The target is adenosylmethionine decarboxylase from a bacterium of the candidate phyla, or possibly one domain of it: MNKSKKPFTGLHVLGEITTDEVEKLKSLNQTKKYIRNVIKKYNLHELGSFYYKFLEGGGFTGLVSLVESHISIHTWPELGYLTLDVYLCNYSKNNSSATKKIFGEIAMFFKPMKIIKRAIKR

The starting binder is a nanobody, numbered sequentially along its chain rather than by an antibody convention: QVQLVESGGGLVQAGGSLRLSCAASGLTSSPYYMGWFRQAPGKEREFVAAILEDDSTIYADSVKGRFTISRDNSKNTQYLQMNSLKPEDTAVYYCAAYQAYDDYAELFARYWGQGTQVTVSS

A model of the two together, with the target as the first chain:
Amino acid sequence: MNKSKKPFTGLHVLGEITTDEVEKLKSLNQTKKYIRNVIKKYNLHELGSFYYKFLEGGGFTGLVSLVESHISIHTWPELGYLTLDVYLCNYSKNNSSATKKIFGEIAMFFKPMKIIKRAIKR
Amino acid sequence: QVQLVESGGGLVQAGGSLRLSCAASGLTSSPYYMGWFRQAPGKEREFVAAILEDDSTIYADSVKGRFTISRDNSKNTQYLQMNSLKPEDTAVYYCAAYQAYDDYAELFARYWGQGTQVTVSS
């Protein structure tokens, strides 16, 4: 039996996005709603989330706990920039395709000008 | 340098179909993804569909099930088949490409086409 030393592996897509969508980078509520819709679209289950909006004119940070792992986002409107992390484990089923698609849908919401992206198995 | 030319737009009756094409030149051998955004009068340019570097597809909720994105294996042209068109699909449709510009295909830059008008009459 050929098994990994880890209980299971998943796919973690890490991104840095540059965008002109300054108002979206400020809009915690619009982004939260969009991410919730994406989670439902891919049949994922949210266990809880925490978002914090920085001072007026600033960005926000968000962490979303899923049964399969998590999504995190952090925005800097003053830089036209955000970081985005999507990690889904493959315990009950293969979620690697969903991970890539979820990352893509959230990224495209911000109409990216540039994307830095890495996919890591863990 | 990457150049994108859209074609296939026009006037169509509600319920009808159109097929948009986007011909690309200047793409490198590095991975890329391509997609479509649209802009209705008085609205922001919004995401429609994309085909990722591994040929998986993502769609905006408003078009899922009606639109299909595909690309030629030659990597020079992508297509958007639009079925069951509605008046709210009326917009200028812009082709977009995200071309990797680094050796590891982790850094992507966006290019726009000039747009093609789609008008759906009731």

The site on the target combines helical surface, including Lys41 and the stretch from Ser97 to Met108, with a loop at Lys111 and Pro112 and a strand from Met113 to Arg118. It is rich in lysine. The nanobody meets the helices with CDR2 and framework residues and lays CDR3 along the strand.

Every structure and binding effect described here is computed, not measured. Each candidate is compared with the parent, meaning the best design so far, and substitutions always refer to the binder.

Ile58, in the binder's CDR2, rests against target Lys101, Gly104 and Glu105. Is I58H predicted to make a better binder?

Result: No, a much worse one. The candidate cannot be placed reliably on the target, so its contacts are unknown. Glycine leaves a shallow spot on a helix that an aliphatic side chain can fill, and a flat, polar imidazole probably suits it poorly.

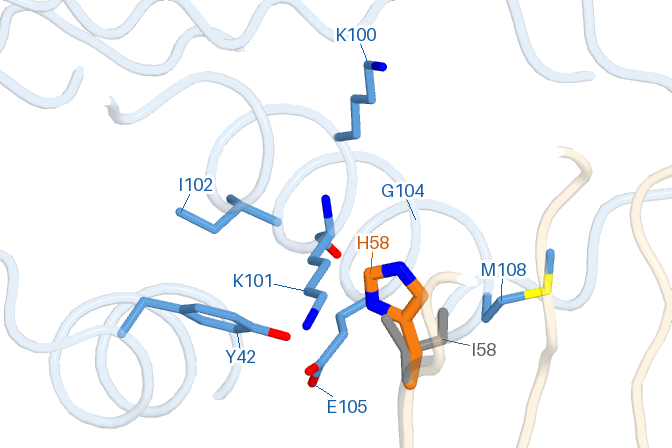
I58H laid onto the parent's pose near target Lys101, Gly104 and Glu105, with the old side chain gray, the new one orange and target residues blue. Each close-up shows one of several predicted models, with close polar atoms joined by dashes; the text counts only contacts that most of the models share.

Arg110, in CDR3, hydrogen-bonds to the backbone of target Lys111 and Pro112, lies against Pro112 and Met113, and pairs its own backbone with Met113. Suppose you are weighing R110K: should it bind better or worse than the parent?

Result: Worse; predicted binding drops sharply, and no dependable pose emerges. Lysine keeps the charge, so the likely loss is arginine's guanidinium group, which can donate hydrogen bonds to neighboring backbone carbonyls at once.

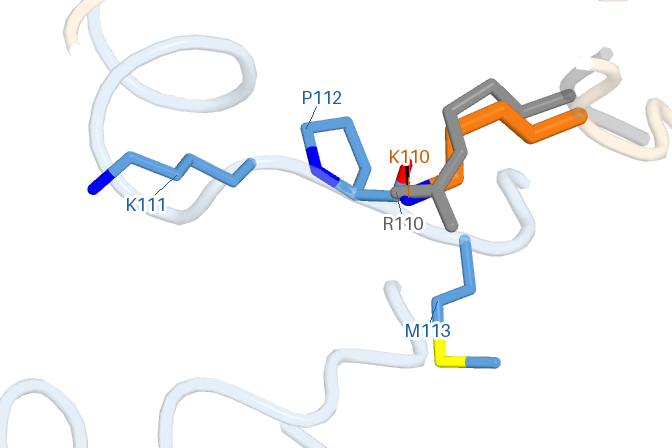
R110K beside target Lys111, Pro112 and Met113.

The binder's Tyr98, also in CDR3, touches target Met108, Pro112 and Ile115 and hydrogen-bonds to the Pro112 backbone. Would Y98K/R110K, which replaces it along with the loop-binding arginine, be preferred over the parent?

Result: No, the parent is predicted to bind far better. The candidate's position is uncertain. Lysine seems a poor match for that nonpolar patch, but R110K is very damaging alone, so the cost of Y98K cannot be separated out.

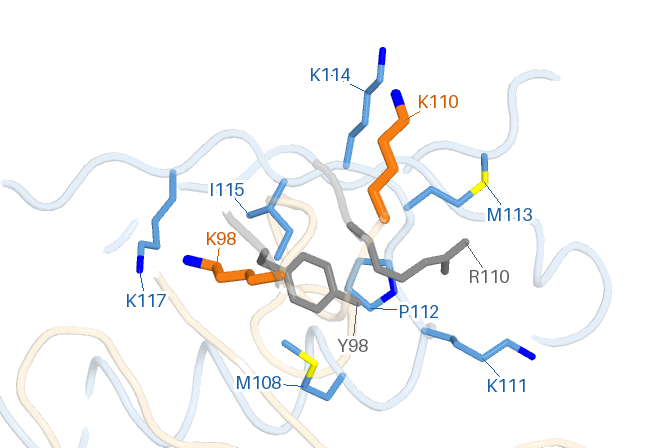
Y98K/R110K laid onto the parent's pose, with target Met108, Pro112, Met113 and Ile115.

Glu53, in CDR2, forms a salt bridge with target Lys117. How would you classify the predicted effect of E53L on affinity: enhancing, neutral or detrimental?

Result: Strongly detrimental. The model finds no convincing arrangement for the complex. Leucine cannot pair with the lysine's charge, and losing an acid is plausibly costly against so basic a surface.

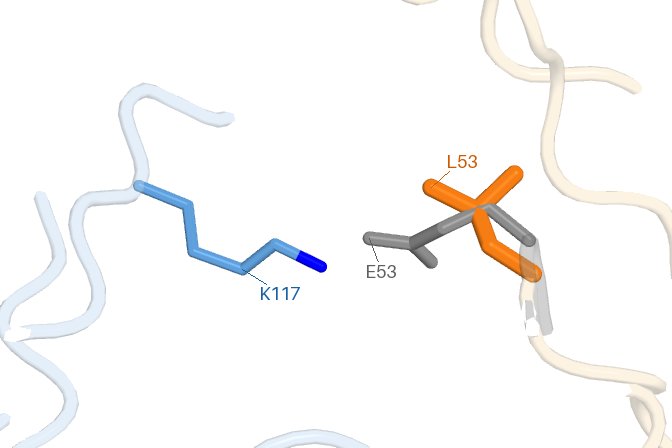
E53L laid onto the parent's pose beside target Lys117.

The binder's Tyr33, in CDR1, leans on target Lys117, while its Phe108, in CDR3, makes a backbone hydrogen bond with target Ile115. Does Y33D/F108M improve predicted binding?

Result: No, it is much worse. Asp33 forms a salt bridge with Lys117, the new methionine keeps the backbone bond, and binder Glu44 gains a salt bridge with target Lys111. These contacts look favorable and do not explain the loss, which cannot be assigned to either substitution.

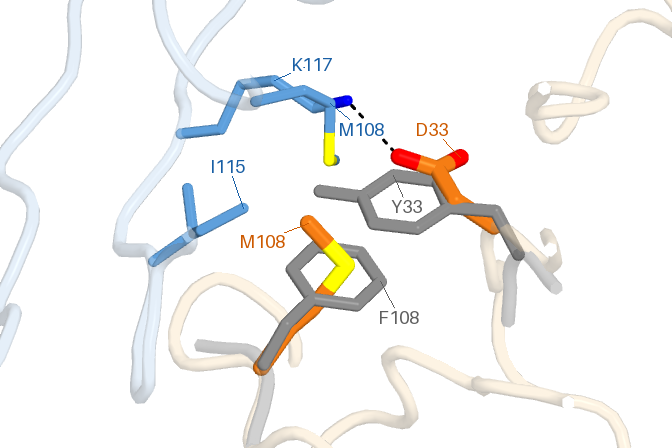
Y33D/F108M among target Met108, Ile115 and Lys117.

In CDR2, Thr57 only grazes target Lys101, and its neighbor Ile58 sits on Lys101, Gly104 and Glu105. If you were considering an order for T57Q/I58E, would you expect better or worse binding?

Result: Worse; computed binding falls steeply, with no trustworthy pose. Glu58 would put a negative charge beside target Glu105 and remove nonpolar packing. That is a reasonable suspect, although Gln57 may contribute.

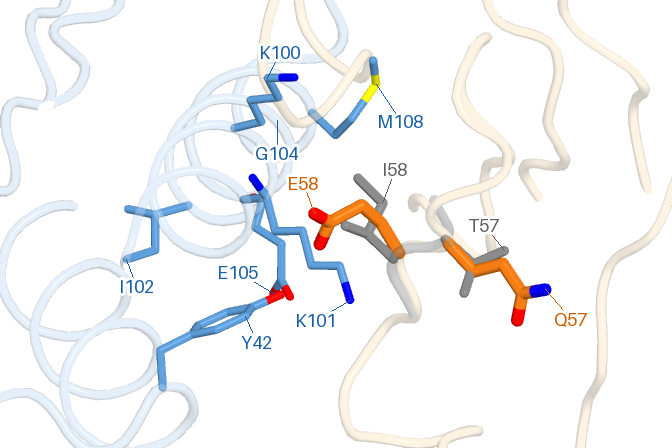
T57Q/I58E laid onto the parent's pose near target Lys101, Gly104 and Glu105.

Y33R/I58L changes both the tyrosine against target Lys117 and the isoleucine against the helix at Gly104. Would the model prefer it to the parent?

Result: No, the parent is expected to bind far better. The candidate does not settle into a reliable pose. Arg33 could repel Lys117, and leucine branches differently from isoleucine, but their effects are entangled.

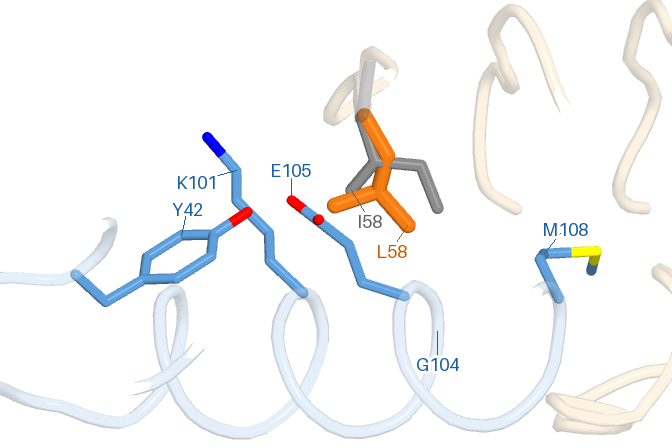
I58L laid onto the parent's pose, with target Lys101, Gly104 and Glu105.

I58L/F108L combines that same change on the helix with replacement of the phenylalanine whose backbone pairs with target Ile115. Is the predicted effect enhancing, neutral or detrimental?

Result: Detrimental. Leu58 keeps isoleucine's partners, and Leu108 retains the backbone bond while packing on Ile115 and Lys117. Binder Tyr33 now reaches target Met108, but the salt bridge from binder Glu53 to Lys117 disappears. That loss may matter, as E53L suggests, though neither leucine can be singled out as its cause.

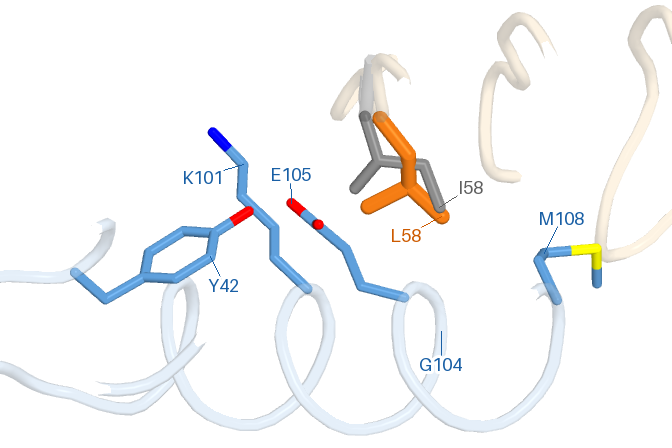
I58L against target Lys101, Gly104 and Glu105.

Y33N/F108D replaces the binder's aromatic residues next to target Lys117 and Ile115. Does it make a better binder in the prediction?

Result: No, a far worse one, with no well-defined placement. Aspartate near the nonpolar Ile115 may be hard to accommodate even with Lys117 close by, but Asn33 could share the responsibility.

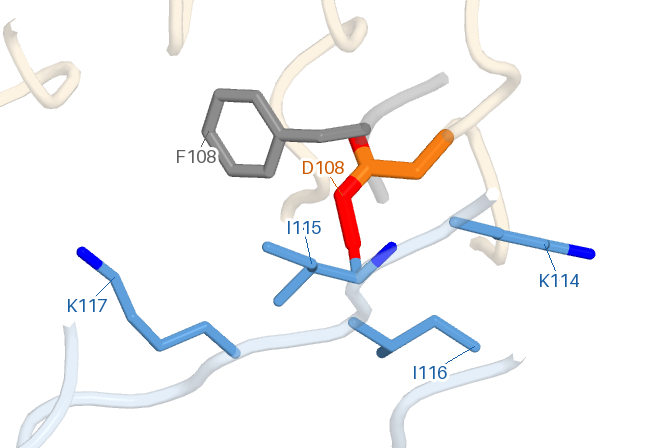
F108D beside the target strand from Lys114 to Lys117.

Consider R110T, at the arginine that engages the backbone of target Lys111, Pro112 and Met113. Should this candidate bind better or worse than the parent?

Result: Worse; predicted binding drops heavily, and the pose is unreliable. Threonine is probably too short to reach the loop's carbonyls. Together with R110K, this suggests that the position needs both arginine's reach and its hydrogen-bonding geometry.

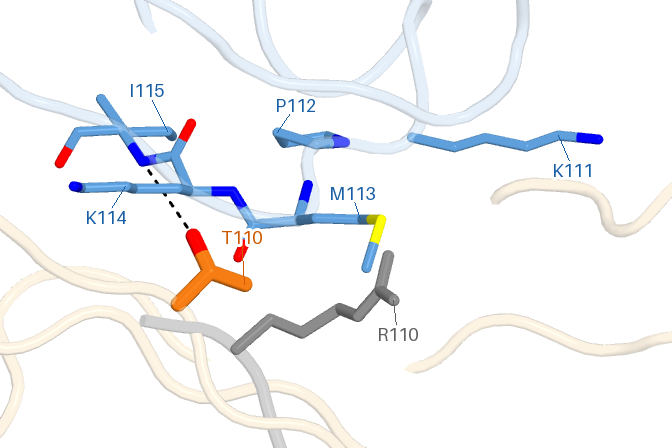
R110T near target Lys111, Pro112 and Met113.

Y33F/F108V removes the hydroxyl from the ring on target Lys117 and shrinks the residue paired with target Ile115. Would it be favored over the parent?

Result: No, the parent's computed binding is much better. Phe33 lies on target Met108 instead of Lys117, and Val108 keeps the backbone bond and touches Ile115. Binder Glu106 trades its salt bridge with target Arg118 for one with Lys117, and binder Leu107 picks up target Lys114, while binder Tyr98 loses Ile115. This reshuffling may reflect a poorer fit of CDR3 along the strand.

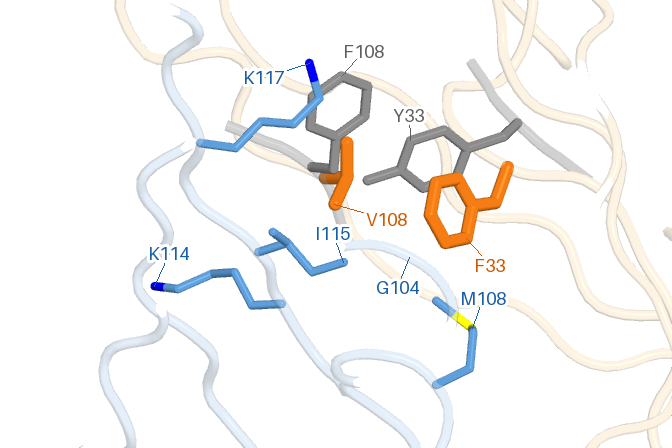
Y33F/F108V with target Met108, Ile115 and Lys117.

The binder's Tyr33 contacts target Lys117, whereas its Tyr104, in CDR3, has no consistent partner on the target. How would you classify Y33V/Y104S for predicted affinity?

Result: Enhancing, and this candidate becomes the parent. Val33 only brushes target Met108, and Ser104 still makes no steady contact. The gains appear elsewhere: binder Tyr32 packs on target Ile115 and Lys117, and binder Leu52 on target Lys100. Removing bulk may let the loops settle closer, although neither substitution can claim the credit alone.

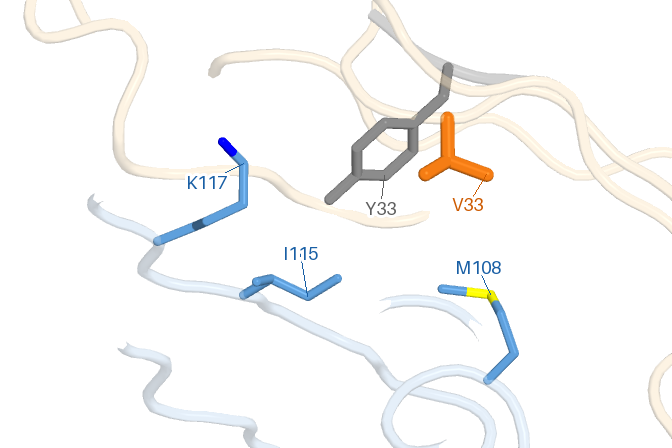
Y33V near target Met108, Ile115 and Lys117.

In this new parent, binder Phe108 packs on target Ile115 and Lys117 as well as making its backbone bond to Ile115. Is F108L alone predicted to improve the binder?

Result: No, it makes it worse. The backbone bond survives, but the side-chain packing goes, and binder Tyr32 also loses Ile115 and Lys117. Binder Asp61 comes close to the like-charged target Glu105. The phenyl ring probably both covers the strand and helps support Tyr32.

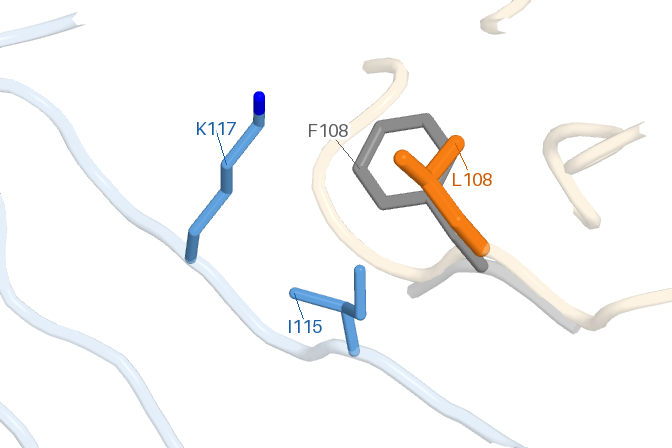
F108L beside target Ile115 and Lys117.

Glu106, in CDR3, pairs its backbone with target Lys117, lies against Arg118 and forms a salt bridge with that arginine. If E106Y were on your order list, would you expect better or worse binding?

Result: Neither; predicted binding is about the same, and the parent stays. Tyr106 loses the salt bridge but keeps the backbone bond and the packing on Arg118. Either this charge pair adds little, or the ring's contact with arginine makes up for it.

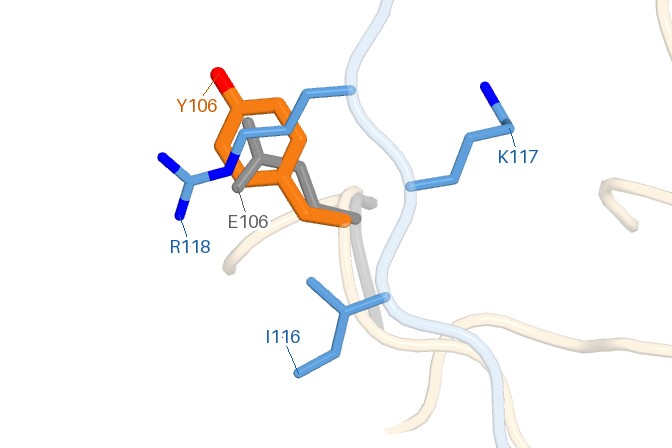
E106Y alongside target Ile116, Lys117 and Arg118.

F108G removes the binder side chain that covers target Ile115 and Lys117. Would it be preferred over the parent?

Result: No, the parent is modelled to bind far better. Gly108 merely skims target Met113 and Lys114, and its backbone bond to Ile115 is gone. Binder Tyr32 loses its packing, and binder Glu106 loses its backbone bond to Lys117. Missing bulk and added flexibility probably loosen the pairing between CDR3 and the strand.

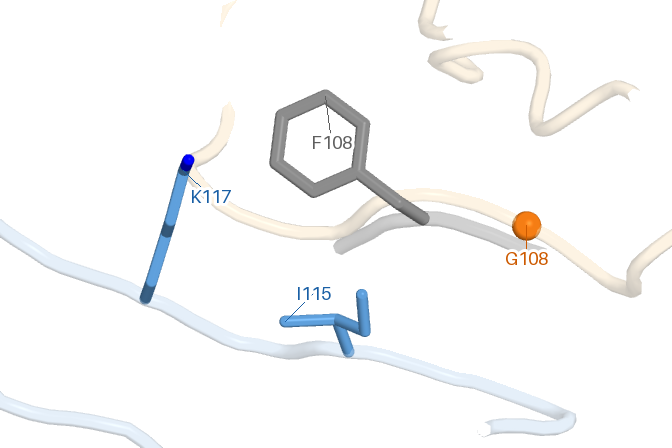
F108G with target Ile115 and Lys117.

Ala109, in CDR3, makes only faint contact with target Met113 and Lys114. Is A109I predicted to be enhancing, neutral or detrimental?

Result: Enhancing, and the substitution is kept. Ile109 packs on Lys114, whose long hydrocarbon stem offers a nonpolar surface. A beta-branched residue also favors an extended backbone, which may steady this part of CDR3.

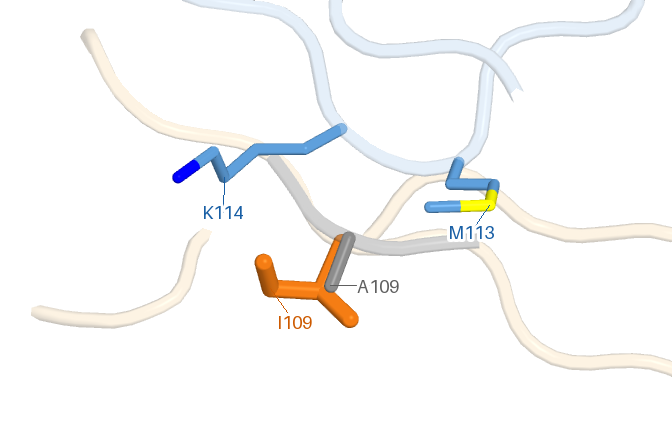
A109I next to target Met113 and Lys114.

The best design overall carries Y33V/Y104S/A109I. It has a confidently modelled interface and is predicted to bind far better than the starting nanobody: QVQLVESGGGLVQAGGSLRLSCAASGLTSSPYVMGWFRQAPGKEREFVAAILEDDSTIYADSVKGRFTISRDNSKNTQYLQMNSLKPEDTAVYYCAAYQAYDDSAELFIRYWGQGTQVTVSS

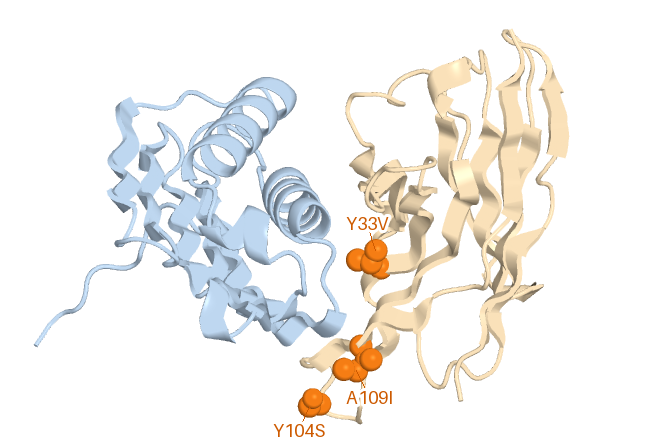
The whole final complex, with the target pale blue, the binder pale orange and the side chains that differ from the start as orange spheres.

Against this target, the predictions favor a CDR3 that pairs backbone to backbone with the strand at Met113, Ile115 and Lys117. Along that binder loop, they favor phenylalanine at 108 to cover the strand, isoleucine at 109 against target Lys114, and arginine at 110 to hold the target loop. Position 106 accepts glutamate or tyrosine. Binder Tyr98 covers target Met108, Pro112 and Ile115, though it is never tested alone.

Outside CDR3, the models favor isoleucine at binder position 58 over target Gly104 and glutamate at 53 facing target Lys117. Binder Asp54 and Asp61 also pair with target lysines, and framework Phe37 and Phe47 rest on target Met108, but these remain untested. Valine at 33 together with serine at 104 is favored, apparently by letting binder Tyr32 and Leu52 reach the target.

The predictions argue against polar residues at 58, losing the acid at 53, shrinking 108, and replacing Arg110, even with lysine. They also caution that, despite the target's many lysines, an added salt bridge does not guarantee a better design.